Scientist: The site on this target, a DUF3303 domain-containing protein from Chloroflexota, mixes greasy side chains with polar and charged ones. How can a nanobody cover the greasy parts while giving partners to the polar groups it takes out of water?

The target sequence is: MLFISKYKVNTEFMRDCVSRFVNQDPAAEFPEGLNLVGRWHAAGDTWGVIITETDNASLITEWAMKWSDVCEISTVPALDDEGIGPVAHAWVQTLN

The starting nanobody is: EVQLVESGGGLVQAGGSLRLSCVASGIDIGRNEMAWYRQPPGNERDWVATIISSFPRYADSVKGRFTVSRDNAKNTLYLQMNSLEPEDTATYYCWDRRANIWGQGTLVTVSS

Predicted starting complex, target first:
């Protein structure tokens, strides 16, 4: 299952957050079973978007708690085009 | 199929140098985050160095002695290891974040 996480770094903790990100063990960044699909950092701001994949939502909480001292993370389930396509097609059929 | 294959390990005297290679196939390493790890005999795998695009980072134990680099034309990640110490004895692995895969490793033995 795919997830969209939006992170926002509090300006008060920016140095701590960026230092941790740059200096961490990269392979340990995510708990085992939580796979990084893509990550985008806003150019010129302190927020970004992270797409992950897992069968176990508790891994998202585990990951987010590691960063809760320096940033806010909001996560929702996500669908790509293959996931949303059948739902969208079925819905359009009800509009007739 | 995506594969990473390390090479260049061997036996070297303390103070010597080695250059490790990690050849990727099935992916273009491009600007991807890639890293070197090492596993000393009987111990856990430790982070050694990371490169994102052209920006390297190193564990404190190897700073100033090791250099990570890549050659996109050869689809290869390198680790230049200088001033080797017996404590550097380990199996060295490369890792690619995008594919989340590891190579099979190459053994480096540093004798005193």
């Amino acid at each position: 299952m795919l997830f969209i996480s939006k992170y926002k770094v509090n300006t008060e903790f920016m140095r701590d957050c960026v230092s941790r990100f740059v200096n961490q063990d990269p392979a340990a960044e995510f708990p085992e079973g939580l796979n990084l699909v893509g990550r985008w950092h806003a150019a010129g701001d302190t927020w970004g978007v992270i797409i992950t994949e897992t069968d176990n939502a508790s891994l998202i909480t585990e990951w987010a708690m590691k960063w809760s001292d320096v940033c806010e993370i909001s996560t929702v389930p996500a669908l790509d085009d293959e996931g949303i396509g059948p739902v969208a097609h079925a819905w359009v059929q009800t509009l007739n | 199929e995506v594969q990473l294959v390390e090479s260049g390990g061997g036996l070297v005297q303390a103070g010597g140098s080695l250059r490790l290679s990690c050849v990727a196939s099935g992916i273009d390493i491009g600007r991807n985050e890639m890293a070197w790890y090492r596993q000393p005999p009987g111990n856990e795998r430790d982070w050694v160095a990371t490169i994102i695009s052209s920006f390297p980072r190193y564990a404190d134990s190897v700073k100033g002695r090791f250099t990570v680099s890549r050659d996109n034309a050869k689809n290869t990640l390198y680790l230049q290891m200088n001033s080797l110490e017996p404590e550097d004895t380990a199996t060295y692995y490369c890792w690619d974040r995008r594919a989340n895969i590891w190579g099979q490793g190459t053994l480096v033995t540093v004798s005193s």

Colleague: Everything said here about structures and binding comes from computed predictions, not measurements. Residues are numbered sequentially along each chain, without an antibody numbering scheme.

Scientist: What does R57→L do in the binder's CDR2?

Colleague: The starting design has no reliable placement on the target, so R57 has no contacts to describe. The mutation is predicted to be harmful. The leucine mutant cannot be placed reliably either, which leaves the cause unknown, and the starting design stays.

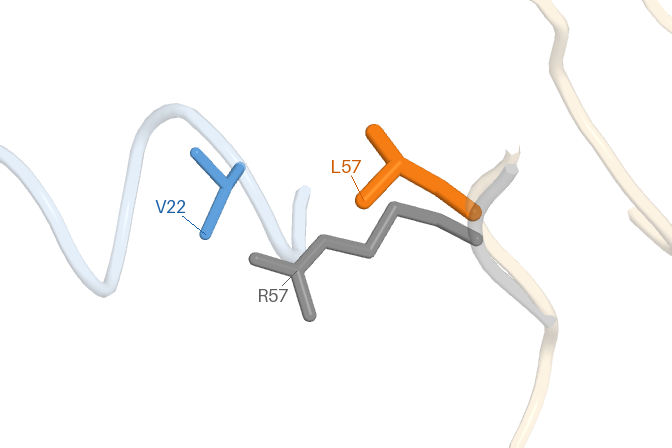
R57→L is shown with target V22, with the old side chain in gray, the new one in orange and the target residue in blue. Throughout, dashed lines are the polar contacts of just the one model drawn; some don't hold up in repeat predictions, and the text doesn't count them.

Scientist: And F55→W, in the same loop?

Colleague: F55 likewise has no assignable partners. This mutant is more likely to bind, by the model, and becomes the best design so far. Tryptophan offers a broader ring surface, but W55 makes no consistent target contact in this design, so its contacts do not explain the gain.

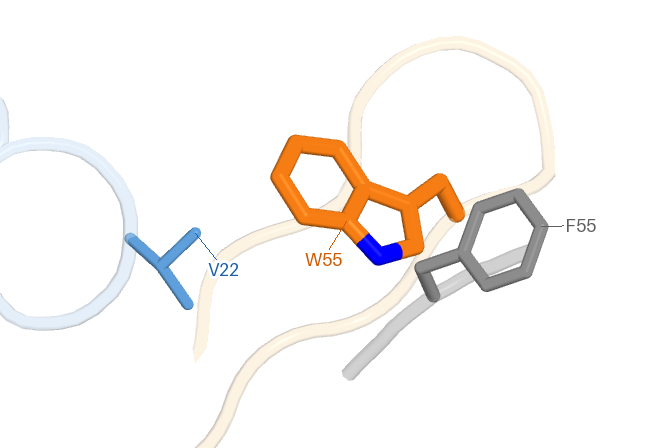
F55→W is shown with target V22.

Scientist: What about adding N32→D in CDR1 and S53→G in CDR2?

Colleague: Neither original residue touches the target consistently. Together the mutations are predicted to be helpful, and both are carried forward with W55. The new residues also lack steady contacts. An added negative charge and a more flexible backbone might alter the loops, but neither mutation can be credited separately.

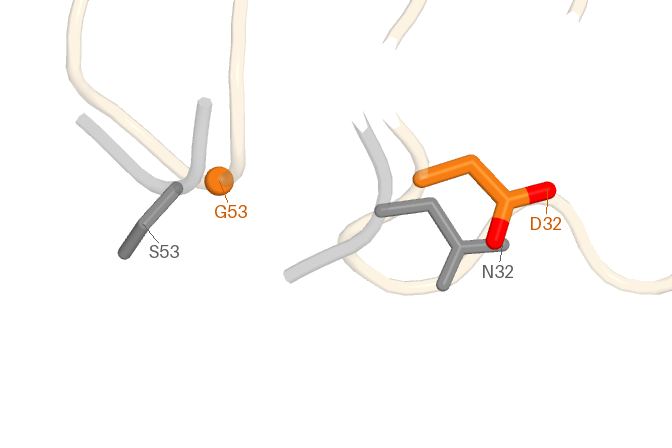
N32→D and S53→G are shown, with no target residue near enough to draw.

Scientist: Suppose R57→K comes with W95→D in CDR3.

Colleague: In the best design so far, binder R57 hydrogen-bonds to the backbone of target F21 and V22 and rests against V22. Binder W95 lies against target P26 and A27. By the model, the double mutant is far less likely to bind. It has no dependable pose, and this pair alone cannot show which mutation is responsible.

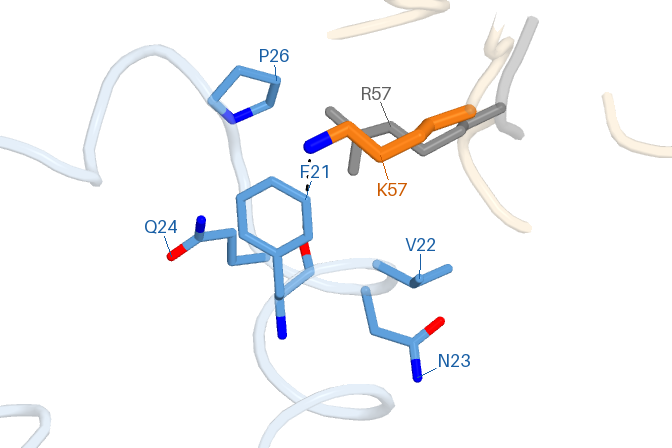
R57→K is shown with target F21, V22, N23, Q24 and P26.

Scientist: How does W95→Y fare alone?

Colleague: It replaces the double ring covering target P26 and A27 with a single ring bearing a hydroxyl. The mutation is predicted to be very harmful. The nanobody no longer settles into a clear position, which suggests that this nonpolar patch of helix needs more cover than tyrosine supplies.

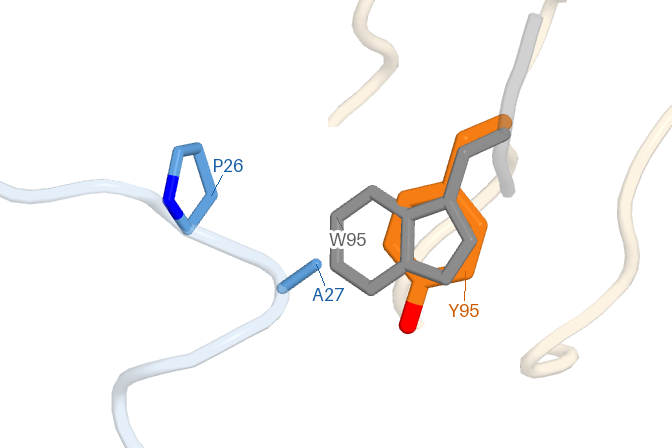
W95→Y is shown with target P26 and A27.

Scientist: What happens with R97→G, also in CDR3?

Colleague: Binder R97 hydrogen-bonds to the backbone of target P26, forms a salt bridge with E29 and leans on F30 and L36, though it sits near the target's similarly charged R39. With glycine, the design is much less likely to bind, by the model. No trustworthy pose remains, plausibly because removing the side chain takes away polar bonds and packing together.

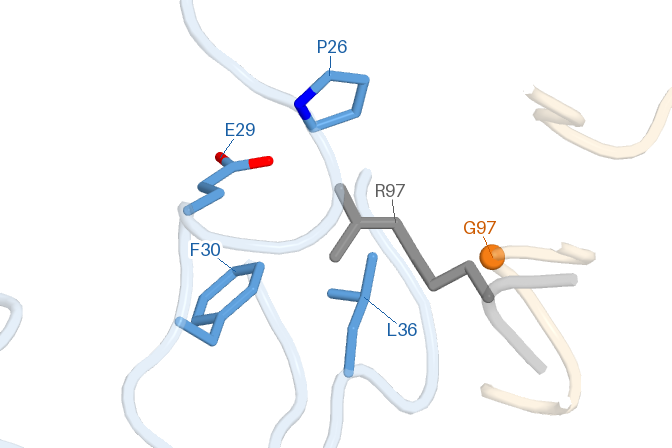
R97→G is shown with target P26, E29, F30 and L36.

Scientist: And W95→I?

Colleague: Here the tryptophan over target P26 and A27 gives way to a branched hydrocarbon. This is predicted to be strongly harmful, and the binder's placement becomes uncertain. Being greasy is apparently insufficient. Proline rings often stack well on broad aromatic faces, and isoleucine has no such face.

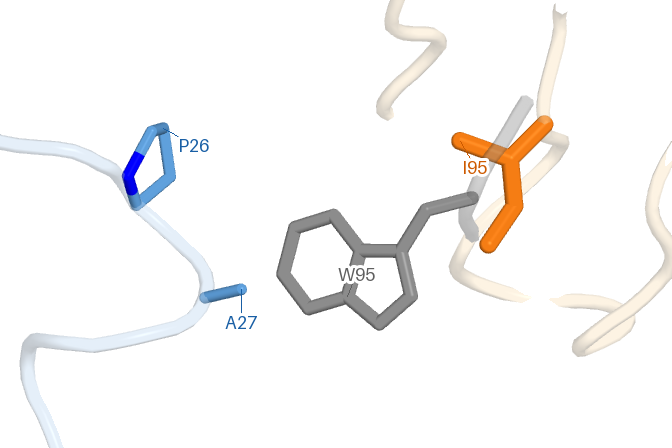
W95→I is shown with target P26 and A27.

Scientist: What does R57→K do when W95 is left in place?

Colleague: It keeps the positive charge of the arginine that bonds to the backbone of target F21 and V22. The mutant is far less likely to bind, by the model. K57 retains the hydrogen bond and packing with V22 but loses the bond to F21, while binder W47 loses contact with target D25. Arginine's forked tip probably bridges backbone oxygens in a way that lysine's amine does not.

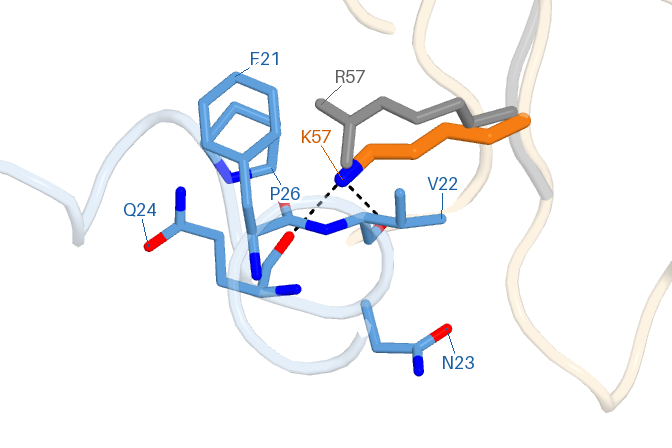
R57→K is shown with target F21, V22, N23, Q24 and P26.

Scientist: How about I52→T in CDR2?

Colleague: I52 has no persistent contact with the target. The mutation is predicted to be helpful, and it joins W55, D32 and G53 in the best design so far. T52 has no steady contact either, but binder R97 now also presses against target P26, while binder R57 gives up its hydrogen bond and close packing with target V22. The smaller, more polar residue may act indirectly by shifting how the binder sits.

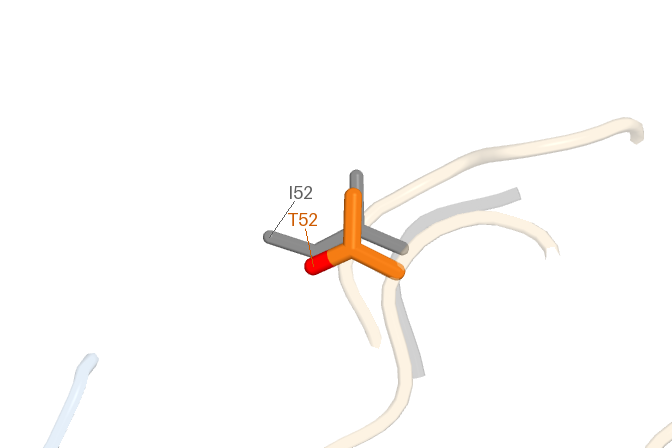
I52→T is shown, with no target residue close enough to appear.

Scientist: What follows from P56→T?

Colleague: Binder P56, in CDR2, has no regular partner on the target. The change is predicted to be harmless but brings no clear gain, so proline stays. Threonine finds no partner either, and the loop seems not to depend on proline's rigidity here.

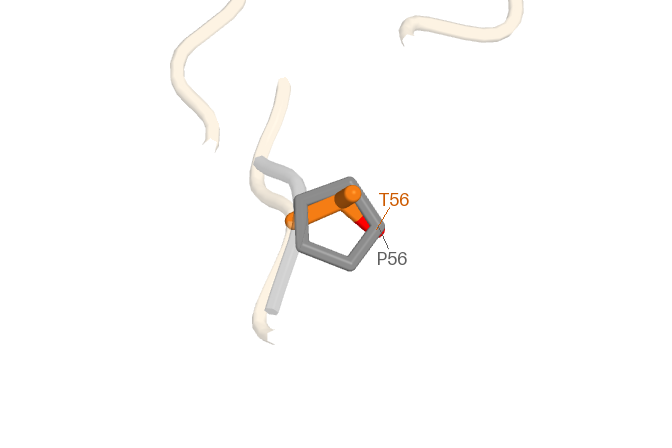
P56→T is shown, with no target residue within drawing range.

Scientist: What about R97→N?

Colleague: The arginine now contacts target P26, F30 and L36, with its bond to the P26 backbone and salt bridge to E29 intact. Asparagine makes the design far less likely to bind, by the model. N97 holds no lasting target contact. It can donate hydrogen bonds, but it is uncharged and probably too short to reach these partners.

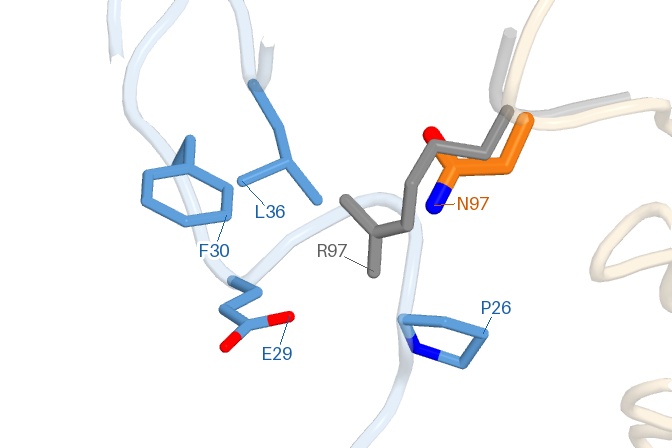
R97→N is shown with target P26, E29, F30 and L36.

Scientist: And R97→H?

Colleague: This puts a small polar ring where arginine spans target P26, E29, F30 and L36. It is predicted to be very harmful. H97 keeps only the packing against L36. Being shorter and mostly neutral, histidine is probably a poor partner for the acidic E29.

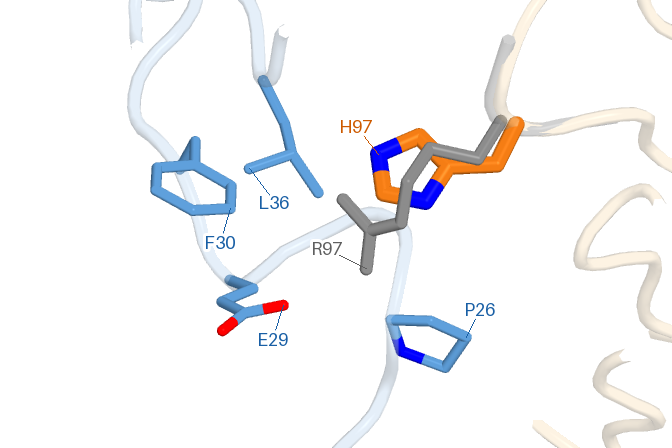
R97→H is shown with target P26, E29, F30 and L36.

Scientist: How do R57→Y and W95→R behave together?

Colleague: At this stage binder R57 only grazes target V22, while W95 still covers target P26 and A27. The model makes this mutant much less likely to bind, with no reliable arrangement of the complex. Losing W95 could account for that, given the single mutants there, but the effect of Y57 cannot be separated.

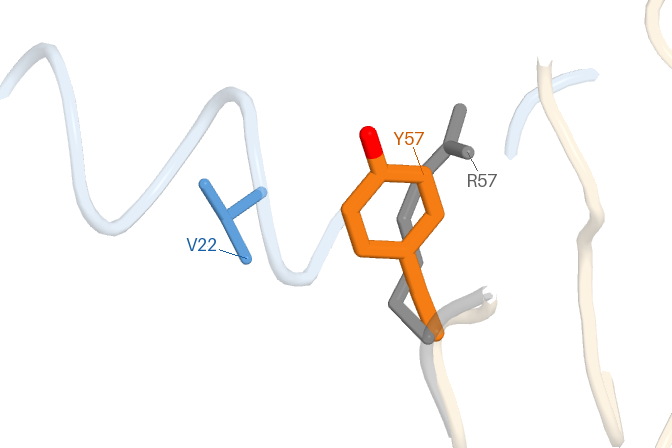
R57→Y is shown with target V22, with the mutant laid onto the earlier design's pose.

Scientist: What about A35→V in CDR1 together with R97→K?

Colleague: Binder A35 just brushes target P26, and R97 has its contacts with P26, E29, F30 and L36. The pair is predicted to be harmful, so neither is kept. V35 now sits against P26. K97 preserves the P26 packing, the backbone bond and the E29 salt bridge, but misses F30 and L36, and binder W102 loses contact with target A27. Lysine may reproduce arginine's polar role without its flat packing surface, although valine could also contribute to the outcome.

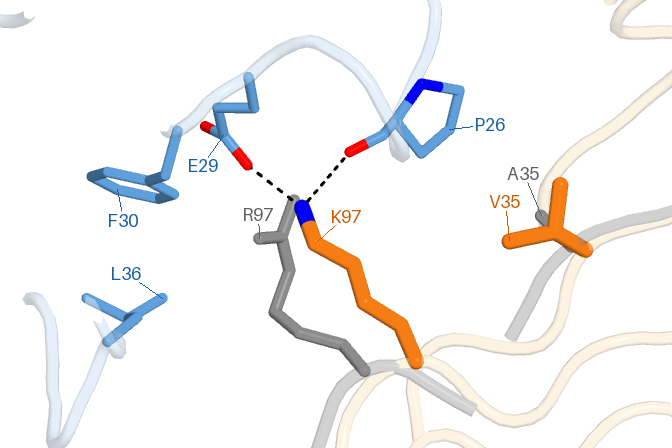
R97→K and A35→V are shown with target P26, E29, F30 and L36.

Scientist: And R97→F?

Colleague: A nonpolar ring replaces the arginine that bonds to target P26 and E29 and lies along F30 and L36. Binding is far less likely, by the model. F97 keeps the contacts with F30 and L36 but loses those with P26 and E29. Taken with the other substitutions, this suggests that the position needs polar bonding and packing from the same side chain.

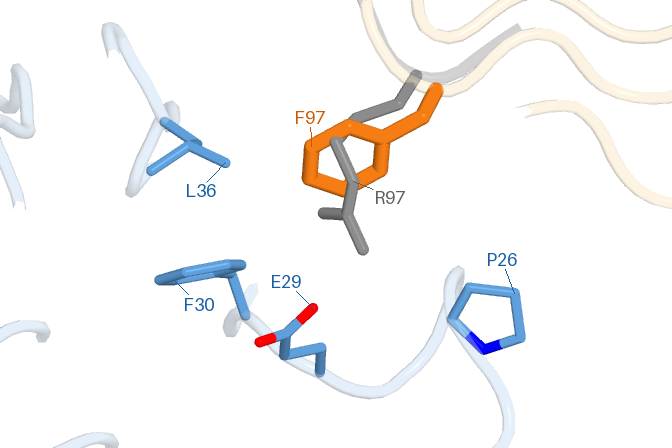
R97→F is shown with target P26, E29, F30 and L36.

Scientist: What does W55→V do?

Colleague: In the best design so far, binder W55 has come to rest against target F21 and V22. Valine is predicted to be highly harmful. V55 makes no steady contact, although binder R57 regains its bond to the V22 backbone. A large ring probably reaches this hydrophobic patch better, which also fits the earlier preference for tryptophan over phenylalanine.

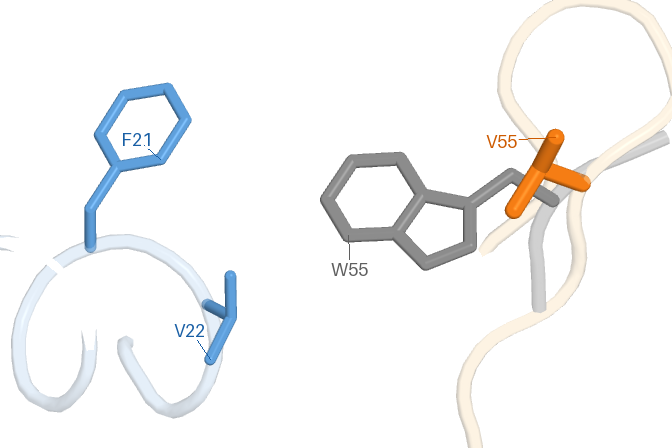
W55→V is shown with target F21 and V22.

Scientist: How does W95→K come out?

Colleague: The ring on target P26 and A27 becomes a flexible, positively charged chain. By the model, this design is much less likely to bind, and its position on the target is unresolved. Lysine presumably lacks the broad face that the patch favors, and neither target side chain can offset its charge.

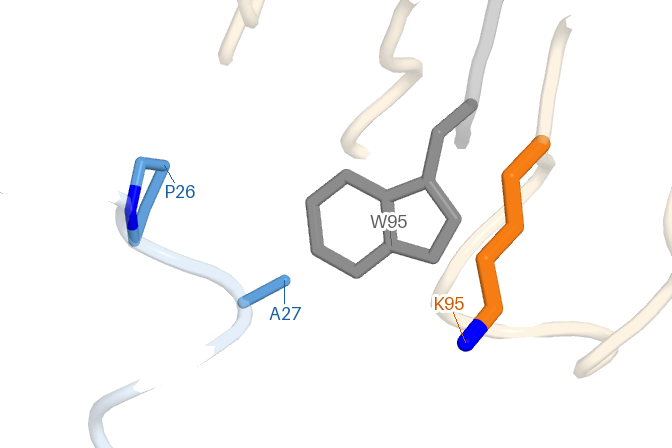
W95→K is shown with target P26 and A27.

Scientist: And R57→E?

Colleague: This reverses the charge of a binder residue that only skims target V22. The mutation is predicted to be severely harmful, leaving no well-defined pose. That faint contact does not explain so large an effect. Repulsion from the site's acidic residues may contribute, but lysine's earlier result suggests that arginine's shape matters as well as its charge.

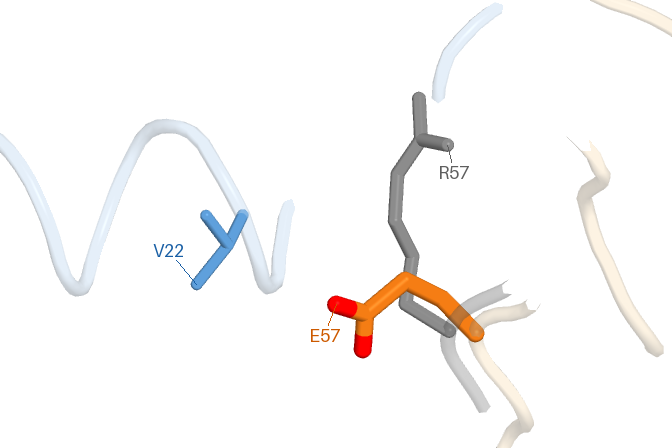
R57→E is shown with target V22.

Scientist: What does W95→Y do now that T52 is present?

Colleague: The tryptophan being replaced still lies over both target P26 and A27. Once again the mutant is far less likely to bind, by the model. This time there is a pose to inspect: Y95 touches A27 but loses P26, while binder R57 regains packing on target V22. That supports the idea that the larger ring is needed to cover the proline.

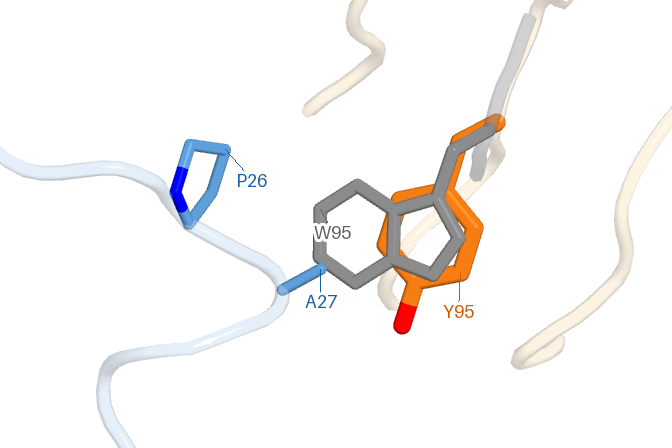
W95→Y is shown with target P26 and A27.

Scientist: Which design is best overall?

Colleague: The one carrying N32→D, I52→T, S53→G and F55→W. It is far more likely to bind than the start, by the model, and its interface is predicted with confidence.

Its sequence is: EVQLVESGGGLVQAGGSLRLSCVASGIDIGRDEMAWYRQPPGNERDWVATITGSWPRYADSVKGRFTVSRDNAKNTLYLQMNSLEPEDTATYYCWDRRANIWGQGTLVTVSS

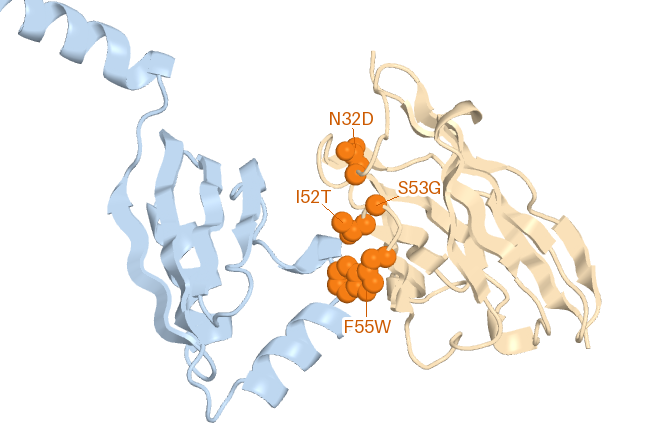
The whole final complex is shown with the target in pale blue, the binder in pale orange and the side chains that differ from the start as orange spheres.

Scientist: So what does this target want from a binder?

Colleague: The predictions favor aromatic cover over the largely helical target stretch from F21 to A27. Binder W55 covers F21 and V22, W95 covers P26 and A27, and T50 adds contact with P26. The framework takes part too, though no mutant tests it. Binder Y37 lies against target D25, P26 and A27 and hydrogen-bonds to D25 and the A27 backbone. Binder W47 meets N23, D25 and P26, and W102 meets A27.

At binder position 97, the predictions favor arginine, which combines a bond to the target's P26 backbone, a salt bridge to E29 and packing on F30 and L36. They also favor keeping arginine at 57, despite its slight final contact, and having T52 and the D32 and G53 pair in the loops, where any benefit appears indirect. They argue against shrinking the tryptophans at 55 and 95, putting a charge at 95, or assuming that lysine can stand in for arginine.